The target is a DUF86 domain-containing protein from Candidatus Collierbacteria.

Target sequence: MNPLDNQIVTRKCSLILLDLTKLETYKNLSINKYVEDDLIQAITERYLEKILTRVIDINYHILTHKHKVIPKDYTDSFDLMLKFDEITEELHKNMRPAAGLRNHLSHEYDTIDPEQIYKGMQNVLKYLHPYLKHIFKNNPEK

Starting nanobody, numbered sequentially along the chain: EVQLVESGGGVVQPGGSLRLSCVASRIIRRLVGVAWYRQTPGNQRDWLATILMIDSTAYADSVKGRFTVSRDNAKNTVYLQMNSLRPEDTALYYCRDPANGYWGQGTLVTVSS

Backbone model:
């Protein structure tokens, strides 16, 4: 086995951190300006989709390999992460809505409300660093 | 070209210290994490330590308390401080950018009396 396979959580966190730096350029944008600019909406939606997909992928990886369980859906992945003490109640409360946001961003007949996306973006910008720090602390490389 | 360069390897006596550097060169991407590895002939690369730019570090049990990873964002550089070196620390040391998959070329550390 390639020892680099034991670095999966680190690699996924690093990829999220790269994309998060792009999203941070819009951190101080007001909701009114966000709703008026469809180019910024498209850019931020793309980065949010990539980021949230990887967060959920980290959840699934840890749950399946460490805890031997398969989440029923994206929301359940966050619930199970709390159940197995991989994240705190605060992180669970604030990041669980990301499952619904990720589903909306998939564009499977969902209408995307820019205010909802903006609020989700601000929530991700606030809570994703502590989420990843907690994950990394609980899942050290081998 | 080469996106990561290790330096600082050399020959040192047991109990000595070395500081390795991992410098990211001329790539527009910023380092968000660096992992250090070492390799002896005929063996796999062994993970030693990782630093992520969210103020998170992790260490392999074999080096905890002896090795410290740190960073200088202004220089786009990560350091591995190695103290209390032992003959079994003799190896080729690599840094890796986990996000982009880049490896450095390696820097040789020899611990011998």
């Amino acid at each position: 086995m390639n020892p680099l396979d034991n670095q999966i959580v680190t690699r996924k966190c690093s990829l999220i951190l790269l994309d998060l730096t792009k999203l941070e350029t819009y951190k101080n944008l007001s909701i009114n300006k966000y709703v008026e600019d469809d180019l910024i909406q498209a850019i931020t939606e793309r980065y949010l989709e990539k980021i949230l997909t990887r967060v959920i992928d980290i959840n699934y990886h840890i749950l399946t390999h460490k805890h031997k369980v398969i989440p029923k859906d994206y929301t359940d992945s966050f619930d199970l992460m709390l159940k197995f003490d991989e994240i705190t109640e605060e992180l669970h409360k604030n990041m669980r809505p990301a499952a619904g946001l990720r589903n909306h961003l998939s564009h499977e007949y969902d209408t995307i409300d820019p205010e909802q996306i903006y609020k989700g973006m601000q929530n991700v910008l606030k809570y994703l660093h502590p989420y990843l720090k907690h994950i990394f602390k609980n899942n050290p490389e081998k | 070209e080469v996106q990561l360069v290790e330096s600082g390897g050399g020959v040192v006596q047991p109990g000595g210290s070395l500081r390795l550097s991992c410098v990211a060169s001329r790539i527009i991407r910023r380092l968000v994490g660096v992992a250090w590895y070492r390799q002896t002939p005929g063996n796999q690369r062994d993970w030693l330590a990782t630093i992520l730019m969210i103020d998170s570090t992790a260490y392999a049990d074999s080096v905890k308390g002896r090795f410290t990873v740190s960073r200088d964002n202004a220089k786009n550089t990560v350091y591995l401080q190695m103290n209390s070196l032992r003959p079994e620390d003799t190896a080729l040391y690599y840094c890796r950018d986990p996000a982009n998959g880049y490896w450095g070329q390696g820097t040789l550390v020899t611990v011998s009396s």

All structures and outcomes here are computed predictions, and none has been confirmed by experiment.

## Candidate 1: Pro98Arg

Pro98Arg is predicted to place the binder far above the starting design. In CDR3, proline touches only target Thr10. Arginine keeps that contact, hydrogen-bonds to the backbone of target Gln7 and forms a salt bridge with target Glu141. Its length and positive charge probably let it link a helix to an acidic loop residue. This becomes the baseline, the design that further changes build on.

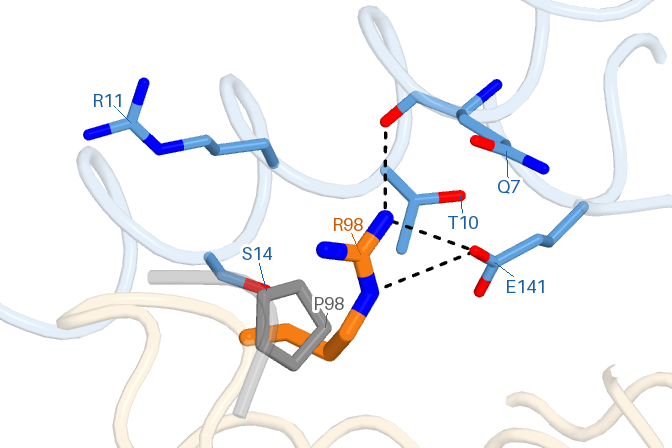
Pro98Arg near target Gln7, Thr10 and Glu141, with the old side chain gray, the new one orange and target residues blue. Each close-up shows one of several predicted models, with close polar atoms joined by dashes; the description keeps to bonds found in a majority of the models.

## Candidate 2: Ser56Ala/Ala58Ser/Gly101Asn

On this prediction, Ser56Ala/Ala58Ser/Gly101Asn would leave binding about the same. Both CDR2 positions stay against target Phe136, and the new Ser58 hydroxyl bonds to the target's Glu141 backbone. Asn101 reaches target Arg11, where glycine had no steady partner. The added contacts bring no clear benefit, and the baseline stands.

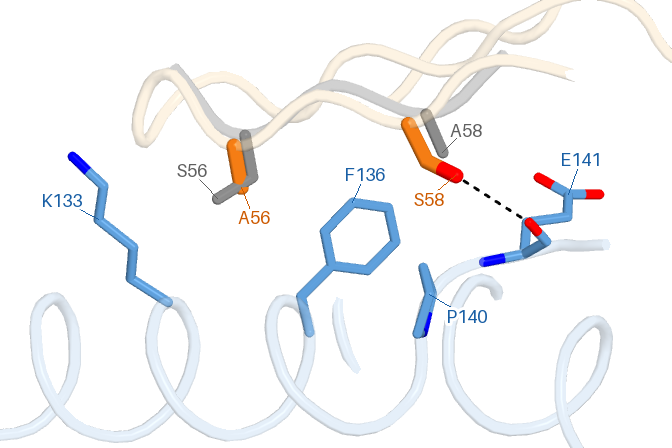
Ala58Ser and Ser56Ala near target Phe136 and Glu141.

## Candidate 3: Val32Lys/Ala35Gln/Asn100Ser

Compared with the baseline, Val32Lys/Ala35Gln/Asn100Ser shows a large loss of predicted affinity. No reliable binding arrangement emerges. Val32, in CDR1, had rested against target Ser14, Leu17 and Leu18, while the other two positions only grazed the target. A charge on that largely hydrophobic patch is a plausible cause, though it is not tested alone.

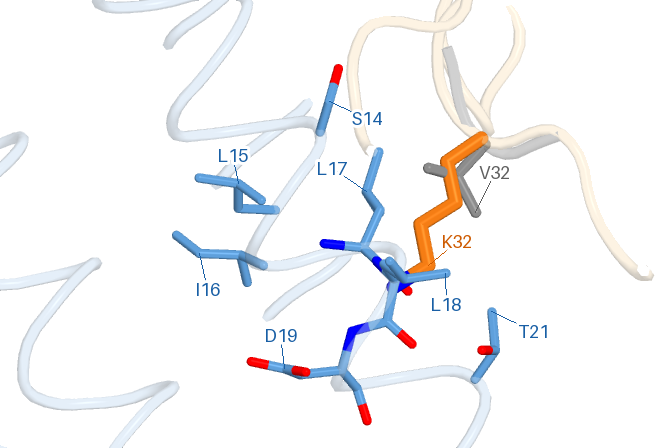
Val32Lys laid onto the baseline pose, near target Ser14, Leu17 and Leu18.

## Candidate 4: Arg30Lys/Ile54Gln/Ser56Thr

After Arg30Lys/Ile54Gln/Ser56Thr, computed affinity is much lower. Ile54, in CDR2, nestles among target Leu17, His129, Leu132 and Lys133, but polar glutamine finds no lasting contact. Lys30 meets target Leu18 and Thr56 adds target Lys133, apparently too little to replace that hydrophobic anchor.

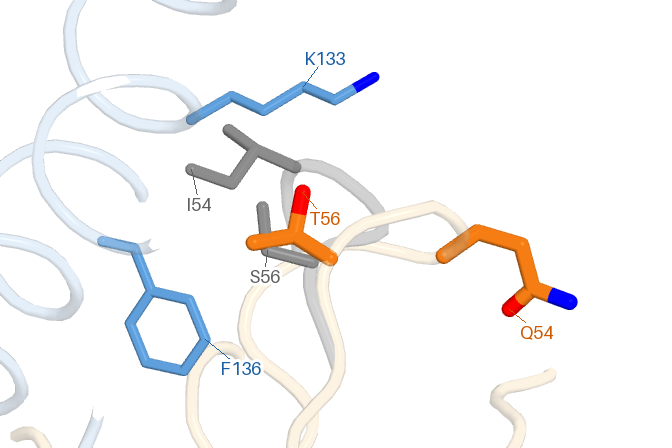
Ile54Gln and Ser56Thr near target Lys133 and Phe136, with the old binder laid onto the new pose.

## Candidate 5: Ser56Ala/Thr57Tyr/Ala58Ser

Modelling places Ser56Ala/Thr57Tyr/Ala58Ser above the baseline. Ala56 and Ser58 again lie against target Phe136, with Ser58 bonding to the target's Glu141 backbone. Tyr57 only brushes Phe136, as threonine did. Candidate 2 shares two of these changes, so either Tyr57 helps or Asn101 was a hindrance; the contacts do not say which. All three changes carry forward.

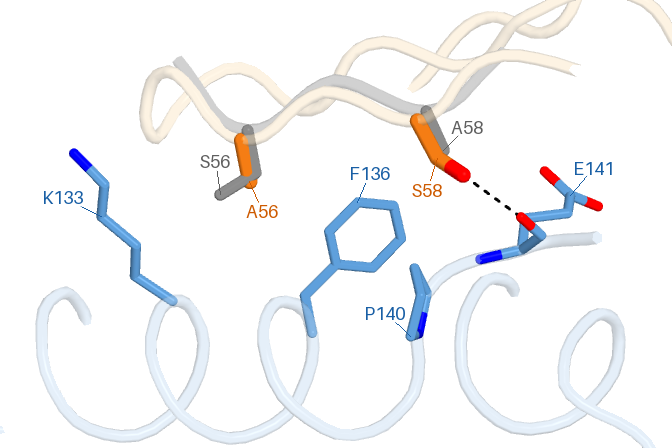
Ala58Ser and Ser56Ala near target Lys133, Phe136 and Glu141.

## Candidate 6: Val32Tyr/Asp55Trp/Asn100Tyr

Val32Tyr/Asp55Trp/Asn100Tyr is predicted to make binding much weaker. Tyr32 keeps valine's contacts and hydrogen-bonds to target Thr21. Trp55 and Tyr100 replace marginal contacts, reaching the target's His129 region and Leu18 respectively. However, binder Arg30 and Met53 lose target Thr21, and Ile54 loses target Leu17. The bulky rings may displace neighbours that already fit.

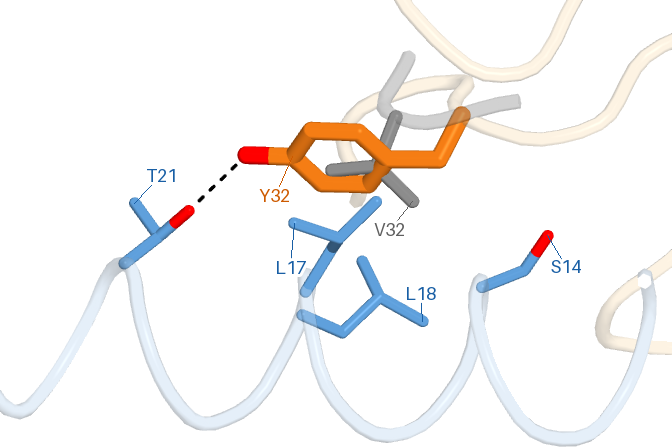
Val32Tyr near target Ser14, Leu17, Leu18 and Thr21.

## Candidate 7: Ala35Arg/Ile54Gln/Ala99Phe

The binder carrying Ala35Arg/Ile54Gln/Ala99Phe shows a large drop in modelled affinity. Arg35 gains a salt bridge to target Glu141, and Phe99 extends alanine's contact with target Ser14 to Leu15 and Leu18. Gln54 again loses isoleucine's contacts. That echo of candidate 4 casts suspicion on Ile54Gln without isolating it.

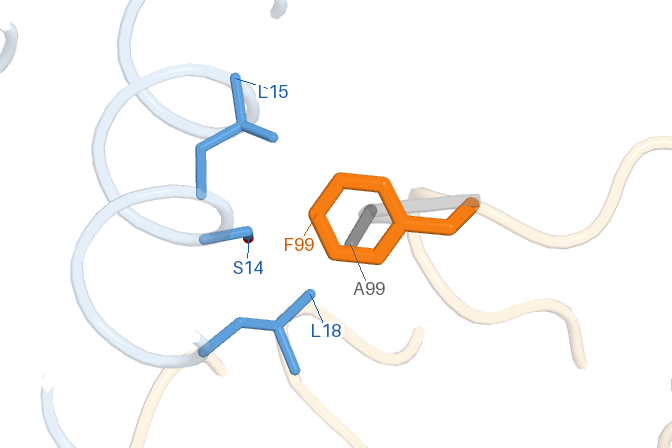
Ala99Phe near target Ser14, Leu15 and Leu18, with the old binder laid onto the new pose.

## Candidate 8: Arg30Asn/Gly33His/Ala99Tyr

After Arg30Asn/Gly33His/Ala99Tyr, predicted affinity is far lower. Asn30 loosens the contact with target Thr21, while Tyr99 spreads along the target helix from Arg11 to Leu18. His33, replacing a glycine that hardly engages, reaches target Thr10 and Glu141. Binder Arg98 loses target Gln7 and Thr10, suggesting that the larger residues compete for its space.

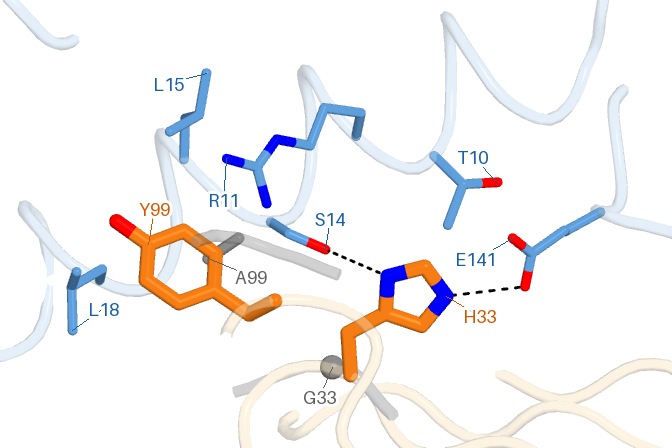
Ala99Tyr and Gly33His near target Thr10, Arg11, Leu18 and Glu141.

## Candidate 9: Arg29Tyr/Asp55Tyr/Arg98Asn

The prediction puts Arg29Tyr/Asp55Tyr/Arg98Asn far below the baseline. Tyr29 skims target Leu18, and Tyr55 gains a hydrogen bond to target His129. Short, neutral Asn98 keeps target Thr10 but gives up arginine's links to Gln7 and Glu141, a likely cost. Binder Ile54 also loses target Leu17, as it did alongside Trp55.

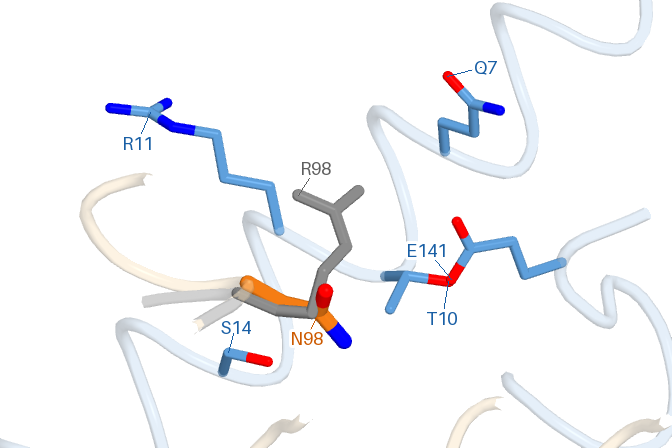
Arg98Asn near target Gln7, Thr10 and Glu141.

## Candidate 10: Thr50Ser/Leu52Gln

On this prediction, Thr50Ser/Leu52Gln would weaken binding greatly. The complex has no dependable pose. Both original CDR2 residues touch target Phe136, and Thr50 also hydrogen-bonds to target Glu141. Serine drops a methyl group and glutamine adds polarity, so either could spoil the fit against the aromatic ring.

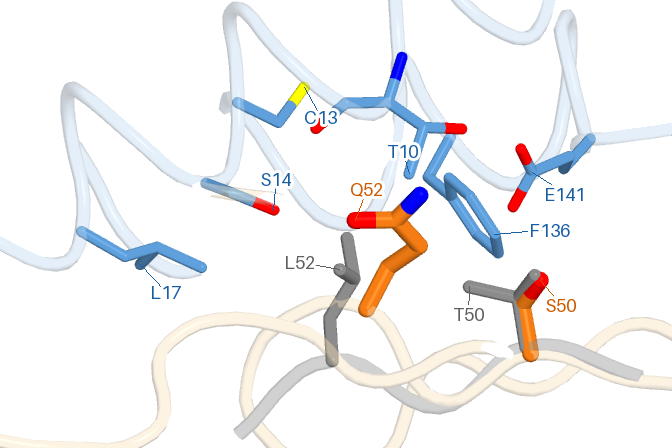
Leu52Gln and Thr50Ser laid onto the baseline pose, near target Phe136 and Glu141.

## Candidate 11: Leu52Gln

Compared with the baseline, Leu52Gln alone shows a large loss of predicted affinity. Again no convincing pose forms, so this change is enough to account for candidate 10. Leucine probably supplies a nonpolar surface against target Phe136 that an amide cannot replace.

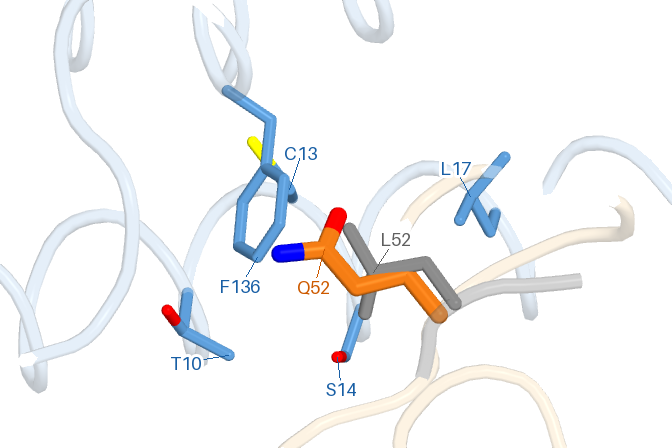
Leu52Gln laid onto the baseline pose, near target Leu17 and Phe136.

## Candidate 12: Thr50Tyr/Leu52Val

After Thr50Tyr/Leu52Val, expected affinity is much lower. The binder's placement becomes uncertain. Valine remains hydrophobic but is shorter than leucine, while tyrosine is far larger than threonine. Shape may therefore matter beside target Phe136, although the two effects cannot be separated.

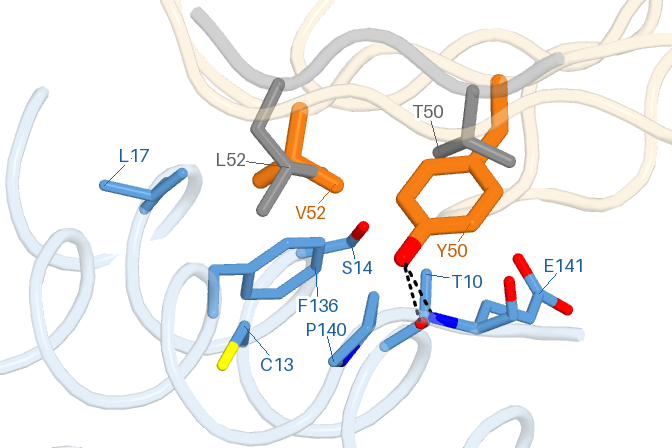
Thr50Tyr and Leu52Val near target Phe136 and Glu141.

## Candidate 13: Arg29Tyr/Met53Ile

Modelling ranks Arg29Tyr/Met53Ile above the baseline. Arg29, in CDR1, has no steady partner, whereas tyrosine lies against target Leu18. Ile53 keeps methionine's contact with target Leu17 but not Thr21. Binder Leu52 and Ala99 also gain target Leu17 and Leu15 respectively. Better coverage of these leucines plausibly explains the gain, and both changes join the baseline.

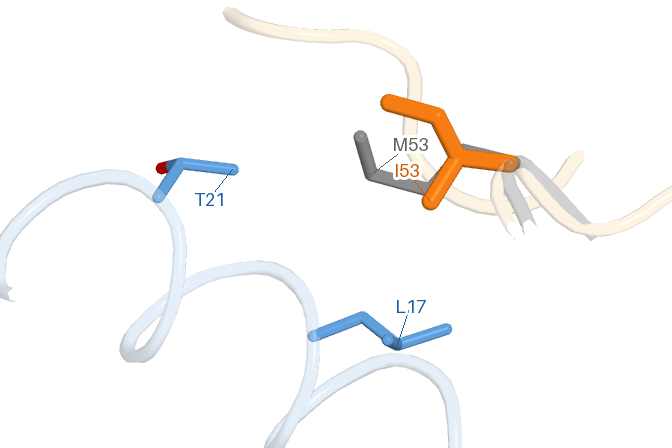
Met53Ile near target Leu17 and Thr21.

## Candidate 14: Ala56Phe/Arg98Pro

Ala56Phe/Arg98Pro is predicted to make binding far weaker. Proline retains only target Thr10, undoing the polar links gained in candidate 1. Phe56 touches target Phe136 as alanine did, but binder Ser58 loses that contact, so crowding may add to the cost.

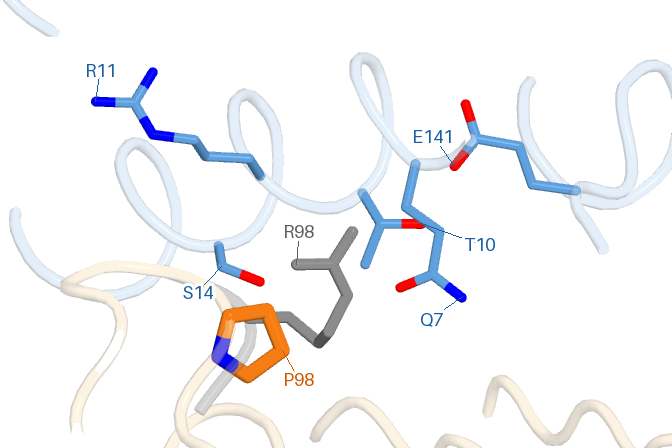
Arg98Pro near target Gln7, Thr10 and Glu141.

## Candidate 15: Arg98Ile

The binder carrying Arg98Ile shows a loss of computed affinity. Isoleucine touches target Thr10, Arg11 and Ser14, but cannot reproduce arginine's hydrogen bond to Gln7 or salt bridge to Glu141. This single change suggests that broader nonpolar contact does not repay those interactions.

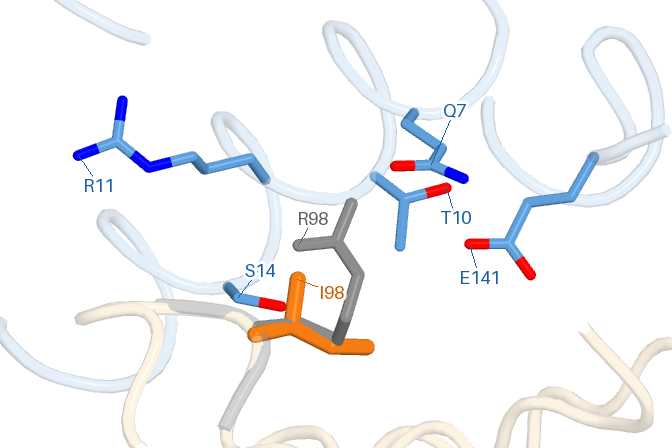
Arg98Ile near target Thr10, Arg11, Ser14 and Glu141.

## Candidate 16: Tyr29Trp

After Tyr29Trp, predicted affinity is lower. Tryptophan fails to hold tyrosine's contact with target Leu18. Being aromatic seems insufficient here, perhaps because the larger ring system cannot settle in the same place.

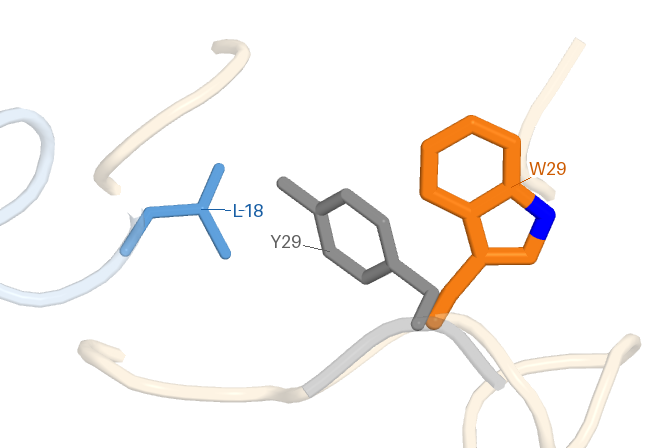
Tyr29Trp near target Leu18.

## Candidate 17: Gly33Arg/Arg98Lys

The prediction places Gly33Arg/Arg98Lys far below the baseline. Both new residues form salt bridges with target Glu141, and Arg33 reaches target Thr10. Yet Lys98 lacks arginine's contacts with target Gln7 and Thr10, and binder Thr50 loses its hydrogen bond to Glu141. Extra charge pairing apparently cannot replace the original geometry.

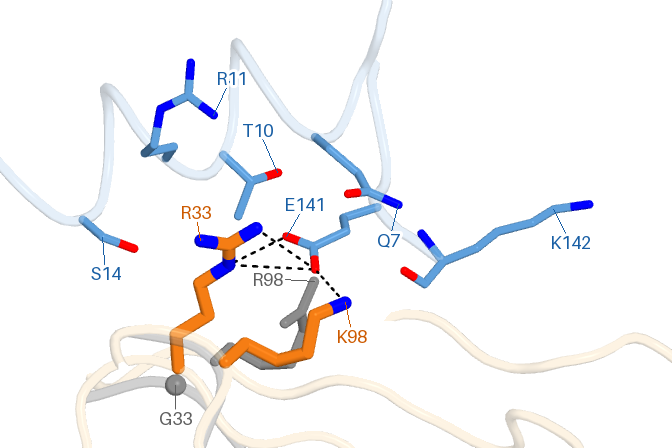
Arg98Lys and Gly33Arg near target Gln7, Thr10 and Glu141, with the old binder laid onto the new pose.

## Candidate 18: Arg30Asn/Thr50Tyr

On this prediction, Arg30Asn/Thr50Tyr would make binding much weaker. Asn30 turns a glancing contact with target Thr21 into a hydrogen bond. Tyr50 reaches target Gln7, Thr10 and Phe136 and bonds to the Glu141 backbone. Meanwhile binder Trp47, Ser58 and Arg98 lose target Glu141, Phe136 and Thr10 respectively, suggesting that the ring crowds them.

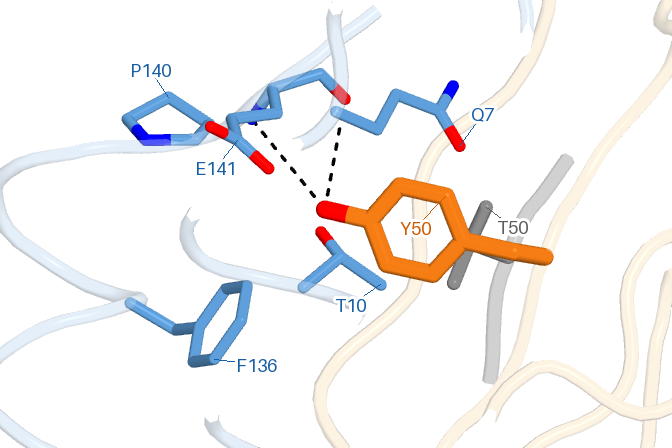
Thr50Tyr near target Gln7, Thr10, Phe136 and Glu141.

## What the predictions favor

The best design is candidate 13, predicted to bind far better than the start. It carries Arg29Tyr/Met53Ile/Ser56Ala/Thr57Tyr/Ala58Ser/Pro98Arg.

Final sequence: EVQLVESGGGVVQPGGSLRLSCVASRIIYRLVGVAWYRQTPGNQRDWLATILIIDAYSYADSVKGRFTVSRDNAKNTVYLQMNSLRPEDTALYYCRDRANGYWGQGTLVTVSS

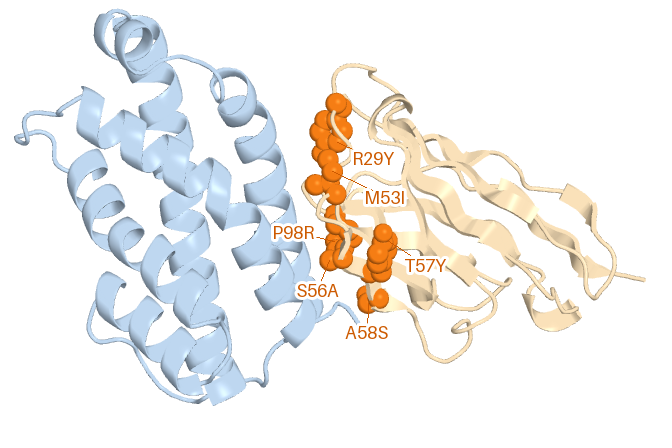
The final complex, with the target pale blue, the binder pale orange and changed side chains as orange spheres.

The predictions favor closely fitting nonpolar surfaces over the target's helices. Binder Tyr29, Val32, Ile53 and Ala99 cover the leucine-rich patch around target Leu17 and Leu18. Binder Leu52 spans target Leu17 and Phe136, while Ile54 sits between target Leu17 and Leu132. Small residues at binder positions 56 and 58 appear to suit the surface of Phe136.

Around target Glu141, they favor well-placed polar groups: hydrogen bonds from binder Thr50 and Ser58, with framework Trp47 alongside, and an arginine at 98 that also reaches the target's Gln7 backbone.

Avoid glutamine at binder position 52, tryptophan at 29 and replacing Arg98. On weaker evidence from combined changes, avoid charge at 32, polarity at 54 and bulk at 32, 33, 50, 55 or 99. New contacts seldom help in these predictions when they come at the expense of existing ones.